Researcher: This site on a Streptomyces DUF4232 domain-containing protein mixes acidic, polar and greasy side chains across strands and loops. An antibody Fv has to cover the greasy parts without stranding charges or hydrogen-bonding groups away from water.

The target is: MLSLAVLLGTVACGGHDSAANCGTSHLRWRLTRLTDKRPGAPAAMLTARNTGSQACALDGVPELDAQVGKAQGTTSKPKKGKAHRVVLDSGRTIDFPVFYDPHLAPDGYCFITADLDPSLYVTPPHPARHDYGASTQLTDAKGHHLKAQICEDTIQIGPPQPR

The starting Fv is: VH: EVQLQQSGPDLVKPGASVKISCKTSGYNLTDYWTHWVKQSHGKSLEWIGGILPEYDYKSYNQKFKDKATMTVDKSSSTGYMELRSLTSEDSAVYYCTRTWLNRYSDNGKEYWGQGTLVTVSS VL: DIQMTQTTSSLSASLGDRVTITCSASQGVKIRLNWYQQKPDGTVKLLIYYVIFLQSGVPSRFSGSGSGTDYSLTISNLEPEDIATYYCQQGKTRPLTFGGGTKLEIK

Predicted complex (target, then binder):
């Protein structure tokens, strides 16, 4: 149902229920190492910022892809828990916990993210056609690029964290 | 110039093993993934697995985990793939290939060996 | 495993033609879709990586397109050296898998 305010072009009349899904061109991602080493704690936090002028929706968790060369990669799975639809206002941020196993198994492999070579990509949930995501790199709290060891197909992304 | 030169054709009996070599030149074998690919006569390509010597990484297609073993001899710049317990279904051409480490490398060319025919026959 | 399907196994065309070879995946593969050429002598080379990018040395008459589960390779101005079998390949999820191939013949 289209409101009269949409005909007049005001964003306020569209409300949160009508917000379009966030696209890569209007998001900036940051992946920050977490230092909590307790069992079950997330390894990193993935932060999205809405850099567009309009509110947009995130319905579910993003996908994080680690890749090694042209022919090989691994894609995150949602961790258990319901990720409710969230409308992200212009300029605002939202955080998603990221989990992965850094432990190399016998006859196994890991992806090691490189300082100078983007090997991590993030795609918002429900991406538009031809939205292939954006590169990101793991950083510390000061923004220094870090290497991450991500072994096998172990990446999971949990529901957004409360601030 | 980058080259991957594979060993010549092998005729082998069922139940035996064969070890295919992939001698490399023009680059440092330890810095790149080497993949192995199977192609049965008249059929498509099947990925067997890959090895990255720098970190001692291996990644196998589960279908081939009990059939194939990949190794590298760094001193001779040669990769190897051993196929064991051969049956007629293992008769195929086998390729080694070098892929690049990342998506954005300006030198991200992929190179393939010429193929090695393995024929399993009684 | 992600199944890659090329429903056209063989295709004949004339020199100078524009041909399109299609490929579908059993689930979305995003940008992780590549195209390979295998000449009759068995020589294999990468043509296109990540859906649209030409490998160095590949003529510009080759192009790729697609998203989600449906992808295509287009060859414009077909030349004699384009006689080959063309395979799509996905790299999103292990095991890496190839389509069944489309053999291109020039009549």
């Amino acid at each position: 149902m289209l409101s009269l305010a949409v005909l007049l072009g005001t964003v306020a009349c569209g409300g949160h229920d009508s917000a379009a899904n966030c696209g890569t061109s209007h998001l900036r991602w940051r992946l920050t190492r977490l230092t909590d080493k307790r069992p079950g704690a997330p390894a990193a936090m993935l932060t999205a910022r809405n850099t567009g002028s309009q509110a947009c929706a995130l319905d579910g968790v993003p996908e994080l892809d680690a890749q090694v060369g042209k022919a090989q990669g691994t894609t995150s799975k949602p961790k258990k828990g319901k990720a409710h639809r969230v409308v992200l206002d212009s300029g605002r941020t939202i955080d998603f916990p990221v989990f992965y196993d850094p432990h190399l198994a016998p006859d196994g492999y890991c992806f090691i993210t490189a300082d100078l070579d983007p090997s991590l990509y993030v795609t918002p949930p429900h991406p538009a056609r031809h939205d292939y995501g954006a590169s990101t790199q793991l950083t510390d709290a000061k923004g220094h690029h870090l290497k991450a060891q991500i072994c096998e197909d172990t990446i999971q992304i949990g529901p957004p964290q409360p601030r | 110039e980058v080259q991957l030169q594979q060993s010549g054709p092998d005729l082998v009996k069922p139940g035996a093993s064969v070890k295919i070599s992939c001698k490399t030149s023009g680059y440092n074998l330890t810095d790149y993934w080497t993949h192995w690919v199977k192609q049965s006569h008249g059929k498509s390509l099947e990925w067997i697995g890959g090895i990255l010597p720098e970190y001692d990484y291996k990644s196998y297609n589960q279908k081939f985990k009990d059939k194939a073993t990949m190794t590298v001899d760094k001193s001779s710049s040669t990769g190897y793939m051993e196929l064991r317990s051969l049956t007629s279904e293992d008769s195929a051409v086998y390729y080694c290939t070098r892929t690049w480490l990342n998506r954005y490398s300006d030198n991200g060319k992929e190179y393939w060996g010429q193929g090695t025919l393995v024929t399993v026959s009684s | 495993d992600i199944q890659m399907t090329q429903t056209t196994s063989s295709l004949s065309a004339s020199l100078g033609d524009r041909v399109t070879i299609t490929c579908s995946a059993s689930q979305g593969v995003k940008i992780r879709l590549n195209w390979y050429q295998q000449k009759p002598d068995g020589t294999v080379k990468l043509l296109i990586y990540y859906v649209i990018f030409l490998q160095s040395g590949v003529p510009s008459r080759f192009s790729g397109s697609g998203s989600g589960t449906d992808y295509s390779l287009t060859i414009s101005n077909l030349e004699p050296e384009d006689i080959a079998t063309y395979y799509c390949q996905q790299g999103k999820t292990r095991p890496l898998t190839f389509g069944g191939g489309t053999k291109l013949e020039i009549k």

Modeller: Every structure and binding outcome here is computed, not measured. Numbering runs sequentially along each chain. HC and LC mark the antibody's heavy and light chains, and residues without either label belong to the target.

Researcher: HC W100 in CDR-H3 rests on K70, while LC K30 in CDR-L1 forms salt bridges with E63 and D65. What happens to binding with HC W100Y + LC K30R?

Modeller: It is predicted to stay roughly unchanged, so the start remains the current lead. The tyrosine lies against G69. The arginine keeps the E63 bridge and reaches T123 and P127 but gives up D65, so gains and losses may cancel.

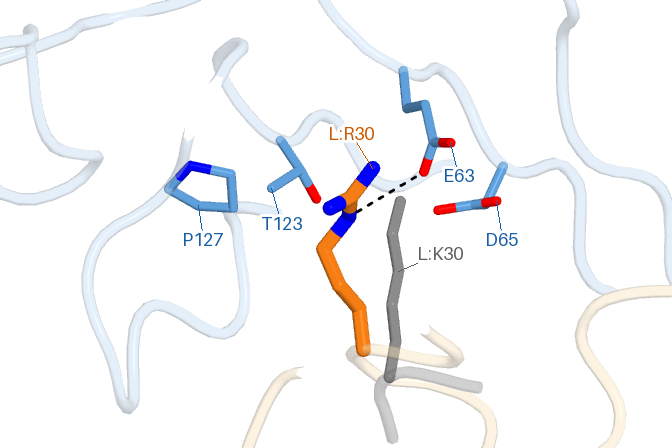
LC K30R with target E63, D65, T123 and P127; in close-ups the old side chain is gray, the new one orange and the target's residues blue. Only one of the repeated predictions is pictured each time, with dashes for its possible hydrogen bonds; the discussion ignores those that don't recur across predictions.

Researcher: LC R32 in CDR-L1 hydrogen-bonds to Q67. How is binding affected by replacing it along with that same tryptophan, HC W100S + LC R32F?

Modeller: Very positively in the prediction, and this becomes the current lead. The phenyl ring lies across D65, Q67 and Y121, while the serine only grazes G69 and K70. Broader coverage by the ring or relief of crowding by the serine could be responsible; the design doesn't separate them.

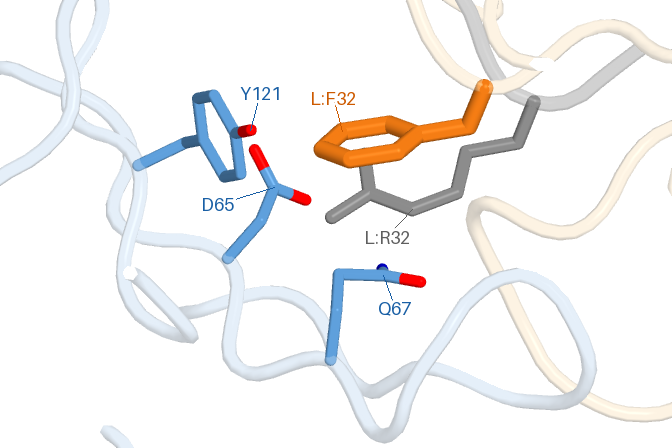
LC R32F with target D65, Q67 and Y121.

Researcher: HC Y57 in CDR-H2 sits against L104, Y109, C110 and I112. Is binding stronger or weaker with HC Y57K?

Modeller: Weaker, as modelled. Lysine keeps L104 and I112 but loses Y109 and C110, and neighbouring HC K58 loses its backbone hydrogen bond to G108. A positive charge probably suits this largely nonpolar patch poorly.

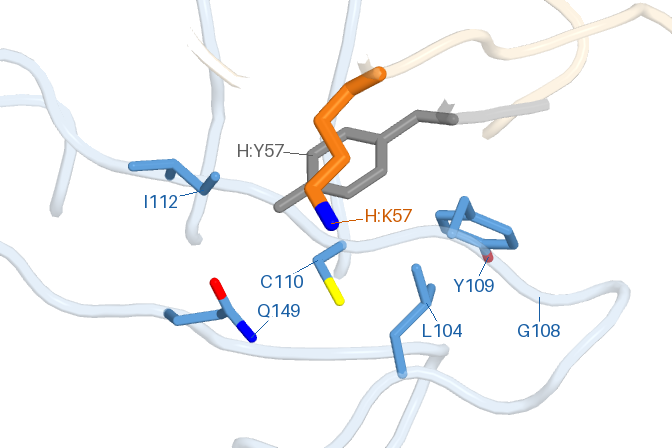
HC Y57K with target L104, Y109, C110 and I112.

Researcher: LC R94 in CDR-L3 contacts Q72, hydrogen-bonds to G73 and Y109, and pairs with D153. Is HC Y57W + LC R94Y a worse binder than the current lead?

Modeller: Yes, it is predicted to bind far worse. There is no reliable pose to read contacts from. Tyrosine cannot replace the salt bridge, and tryptophan may be too bulky, but neither can be singled out.

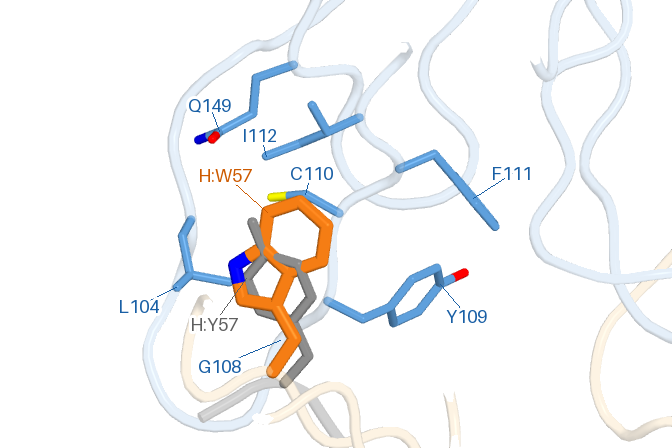
HC Y57W with target L104, Y109, C110 and I112.

Researcher: HC S59 in CDR-H2 hydrogen-bonds to Q72 and touches Y109, and LC F32 covers D65, Q67 and Y121. How would HC S59A + LC F32N fare?

Modeller: Likely far worse than the current lead, and the model cannot place it with confidence. The mutations remove a hydroxyl and an aromatic face, and either loss might matter.

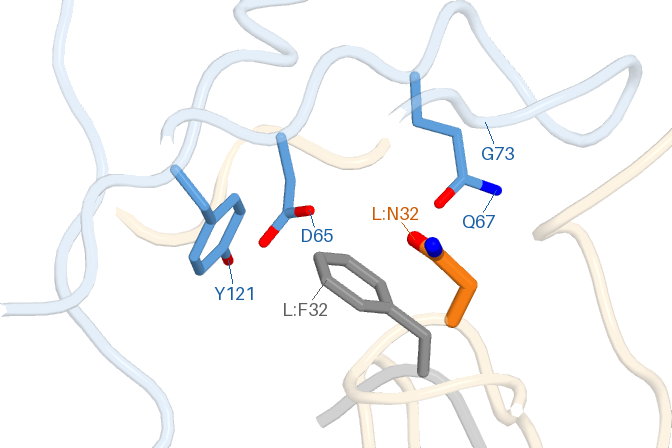
LC F32N with target D65, Q67, G73 and Y121.

Researcher: HC G108 in CDR-H3 just brushes K70. Should HC G108Q + LC F32Y, which also adds a hydroxyl to that ring, be avoided?

Modeller: Yes, predicted binding drops sharply, and the pose is uncertain. The hydroxyl may not fit, or the loop may need glycine's flexibility.

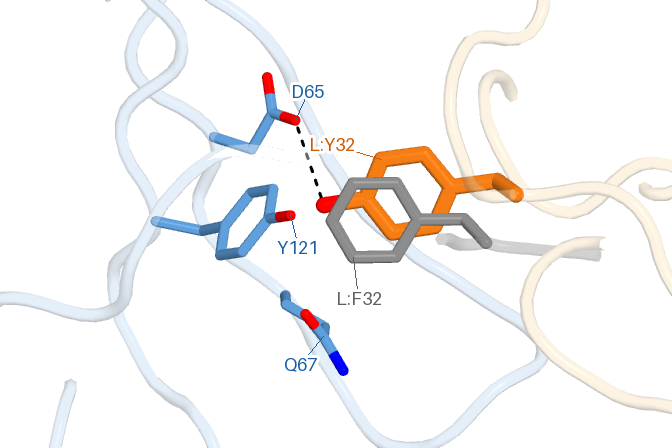
LC F32Y with target D65, Q67 and Y121.

Researcher: HC R103 in CDR-H3 makes only glancing contact with A114. What does HC R103L do to binding?

Modeller: Predicted binding improves, making this the current lead. Leucine settles against K70. Lysine has a long hydrocarbon stem, which plausibly welcomes a nonpolar neighbour more than another positive charge.

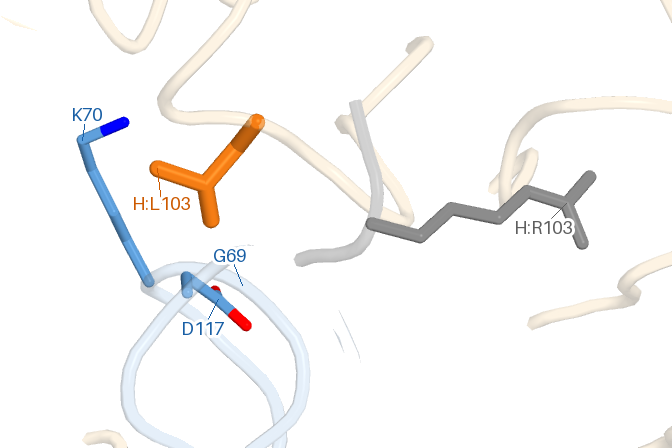
HC R103L with target G69, K70 and D117, the old binder laid onto the new pose.

Researcher: HC H35 in CDR-H1 is at the edge of Q72, and LC F32 still lies over D65, Q67 and Y121. How does HC H35E + LC F32E affect binding?

Modeller: Very negatively, by the model, with no trustworthy pose. A glutamate beside D65 could be repelled, and one at HC position 35 could disturb the pairing of the antibody's chains.

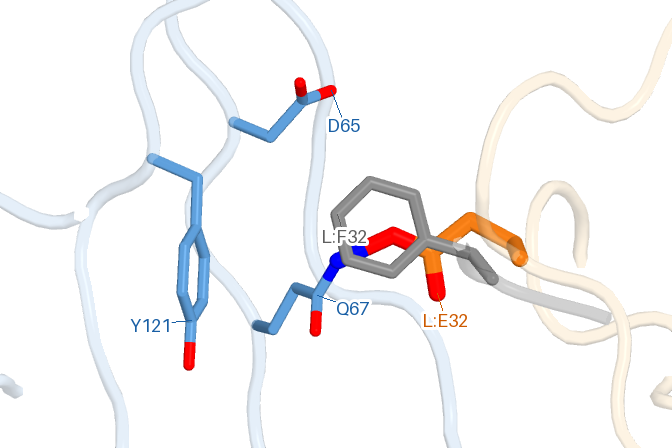
LC F32E with target D65, Q67 and Y121.

Researcher: HC Y55 in CDR-H2 leans on I112. Stronger or weaker with HC Y55Q?

Modeller: Much weaker, in the prediction. Glutamine still reaches I112, but HC S59 leaves Y109, and backbone hydrogen bonds from HC K58 to G108 and LC G91 to G73 disappear. The ring may help hold the loop and the wider interface in position.

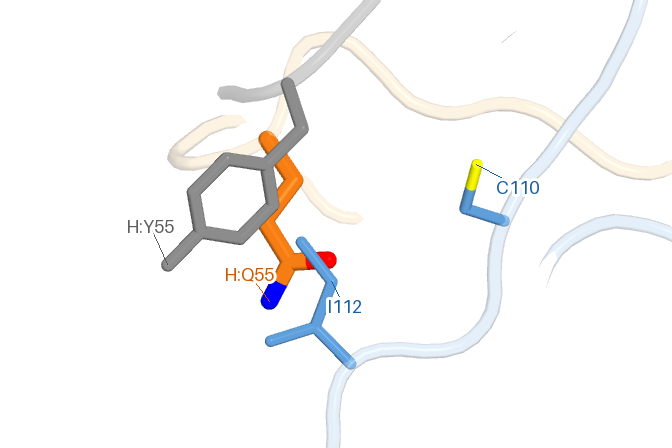
HC Y55Q with target C110 and I112.

Researcher: HC W33 in CDR-H1 contacts V68, and framework LC Y49 contacts K70. Does HC W33N + LC Y49Q bind worse than the current lead?

Modeller: Yes, far worse as computed. Both amides hardly reach the target, and CDR-H2 loses contacts with L104, G108 and Y109. K70 gains a salt bridge to HC E110 and a hydrogen bond to LC Y36, but these apparently cannot make up for the lost aromatic packing.

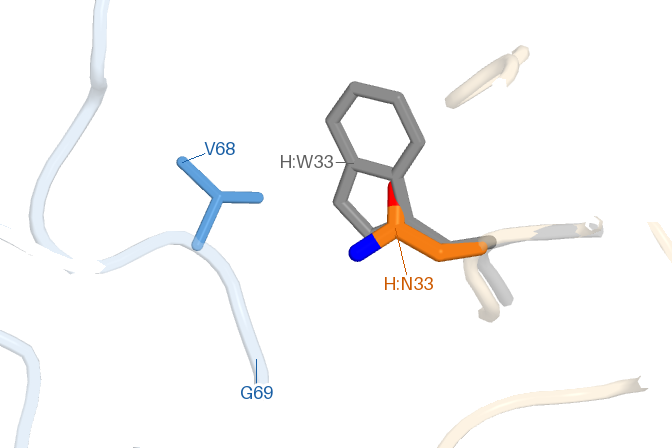
HC W33N with target V68 and G69, the old binder laid onto the new pose.

Researcher: HC Y57 now also hydrogen-bonds to Q149, while HC S100 skims G69. Were the binder to carry HC Y57R + HC S100Y, how would it fare?

Modeller: Likely far worse than the current lead. The tyrosine reaches K70, but arginine keeps only the Q149 bond and abandons the nonpolar patch. LC K92 also loses its salt bridge to D65. This echoes the lysine at position 57, though the second mutation may share the blame.

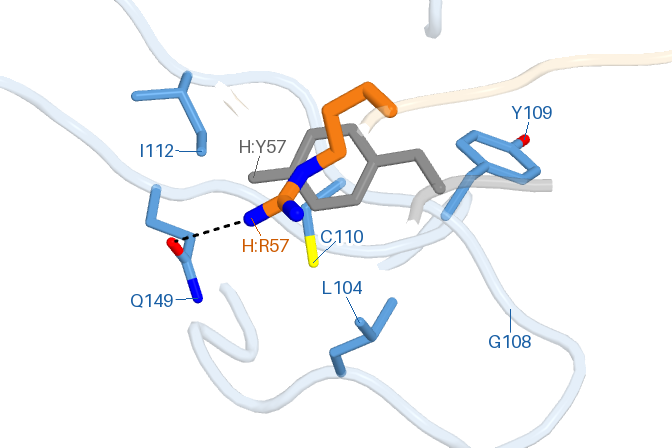
HC Y57R with target L104, Y109, C110, I112 and Q149.

Researcher: HC N102 in CDR-H3 has no steady contact at this point. Should HC Y57Q + HC N102K, again replacing the tyrosine on that patch, be avoided?

Modeller: No, it boosts predicted binding and becomes the current lead. Glutamine stays against L104 and Y109 and hydrogen-bonds to the C110 backbone, while the lysine only grazes V68. A neutral side chain that can satisfy the backbone may suit position 57, although the lysine's contribution is unresolved.

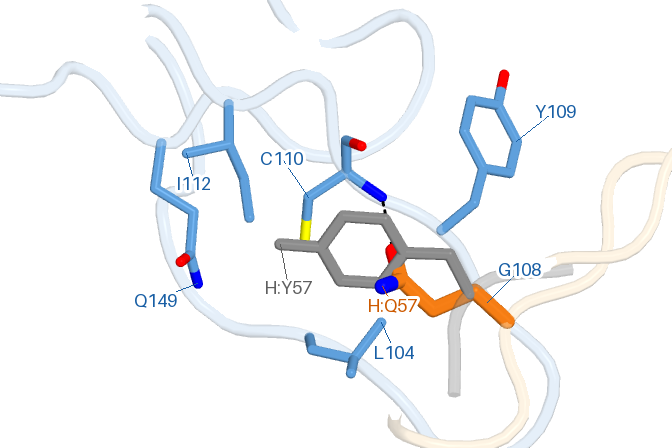
HC Y57Q with target L104, Y109, C110, I112 and Q149.

Researcher: LC N34 in CDR-L1 hydrogen-bonds to the K70 backbone. What happens if we go with LC N34W?

Modeller: Predicted binding gets weaker. Tryptophan presses against K70 without that bond. Despite some new contacts elsewhere, HC W33 leaves Y109 and LC G91 loses its bond to G73, suggesting that the bulk shifts the fit.

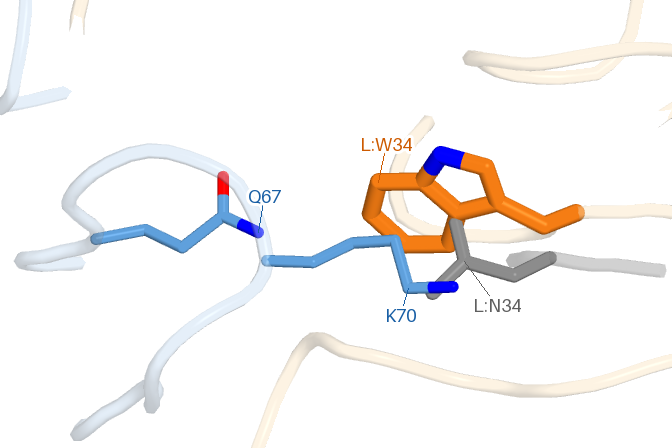
LC N34W with target Q67 and K70.

Researcher: In the current lead, HC W33 lies against Q72 and Y109. How is binding affected by HC W33F?

Modeller: Positively, according to the model, so this is carried forward. Phenylalanine keeps those contacts and adds A71. HC H35 now hydrogen-bonds to the A71 backbone, and HC L52 meets Y109. The smaller ring seems to let the heavy chain sit closer, outweighing some lost light-chain hydrogen bonds.

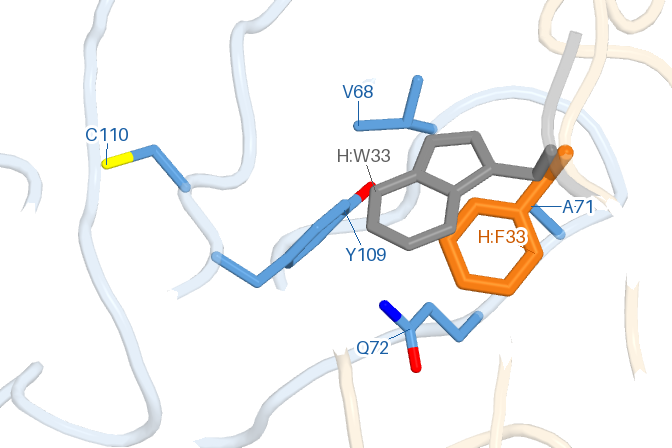
HC W33F with target V68, A71, Q72 and Y109.

Researcher: LC T93 in CDR-L3 lightly touches G73, T74 and T75. Stronger or weaker with LC T93I?

Modeller: Weaker, as predicted. Isoleucine makes firmer contact with T75, but the backbone of LC K92 loses its hydrogen bond to Q67. Extra nonpolar bulk may nudge the loop out of register with this polar strand.

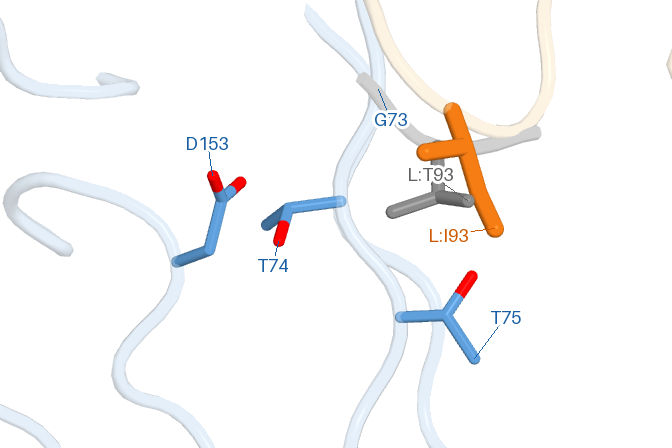
LC T93I with target G73, T74, T75 and D153.

Researcher: HC Y104 in CDR-H3 rests on P118, and its backbone hydrogen-bonds to D117. Is the binder worse after HC Y104F?

Modeller: No, it is expected to bind about the same, and the current lead stays. The ring keeps P118, and the D117 bond is lost while LC Y50 and LC G91 gain bonds to G69 and G73. The hydroxyl appears dispensable.

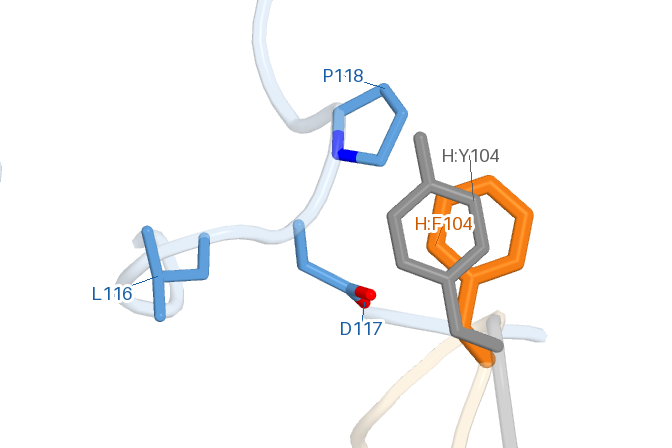
HC Y104F with target L116, D117 and P118.

Researcher: Which design comes out best overall?

Modeller: The one carrying HC W33F + HC Y57Q + HC W100S + HC N102K + HC R103L + LC R32F. It is predicted to bind far better than the start, with a confidently modelled interface.

Its sequence is: VH: EVQLQQSGPDLVKPGASVKISCKTSGYNLTDYFTHWVKQSHGKSLEWIGGILPEYDQKSYNQKFKDKATMTVDKSSSTGYMELRSLTSEDSAVYYCTRTSLKLYSDNGKEYWGQGTLVTVSS VL: DIQMTQTTSSLSASLGDRVTITCSASQGVKIFLNWYQQKPDGTVKLLIYYVIFLQSGVPSRFSGSGSGTDYSLTISNLEPEDIATYYCQQGKTRPLTFGGGTKLEIK

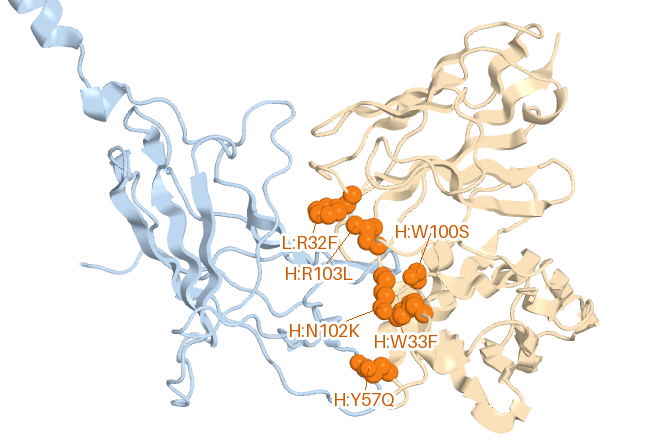
The whole final complex, with the target pale blue, the binder pale orange and side chains that differ from the start as orange spheres.

Researcher: What does this target want from a binder?

Modeller: The predictions favor positive charges facing its acids: LC K30 and LC K92 at E63 and D65, LC R94 at E152 and D153, and HC K58 at D107. They favor phenylalanine at LC 32, over Q67 and Y121, and at HC 33, over A71, Q72 and Y109. Around K70 and P118, they favor nonpolar surface from HC L103, LC Y49 and a ring at HC 104. The best design also has a small serine at HC 100 and a neutral glutamine at HC 57, though each arrived with another mutation.

They argue against positive charge at HC 57, trading HC Y55 for glutamine, and tryptophan at LC 34 or isoleucine at LC 93. Every replacement of LC F32 also fares badly in the model, although always in a pair. Throughout, the predictions favor side chains that fit closely while leaving room for hydrogen bonds to the target's backbone, along G69 to T74 and at G108 and C110.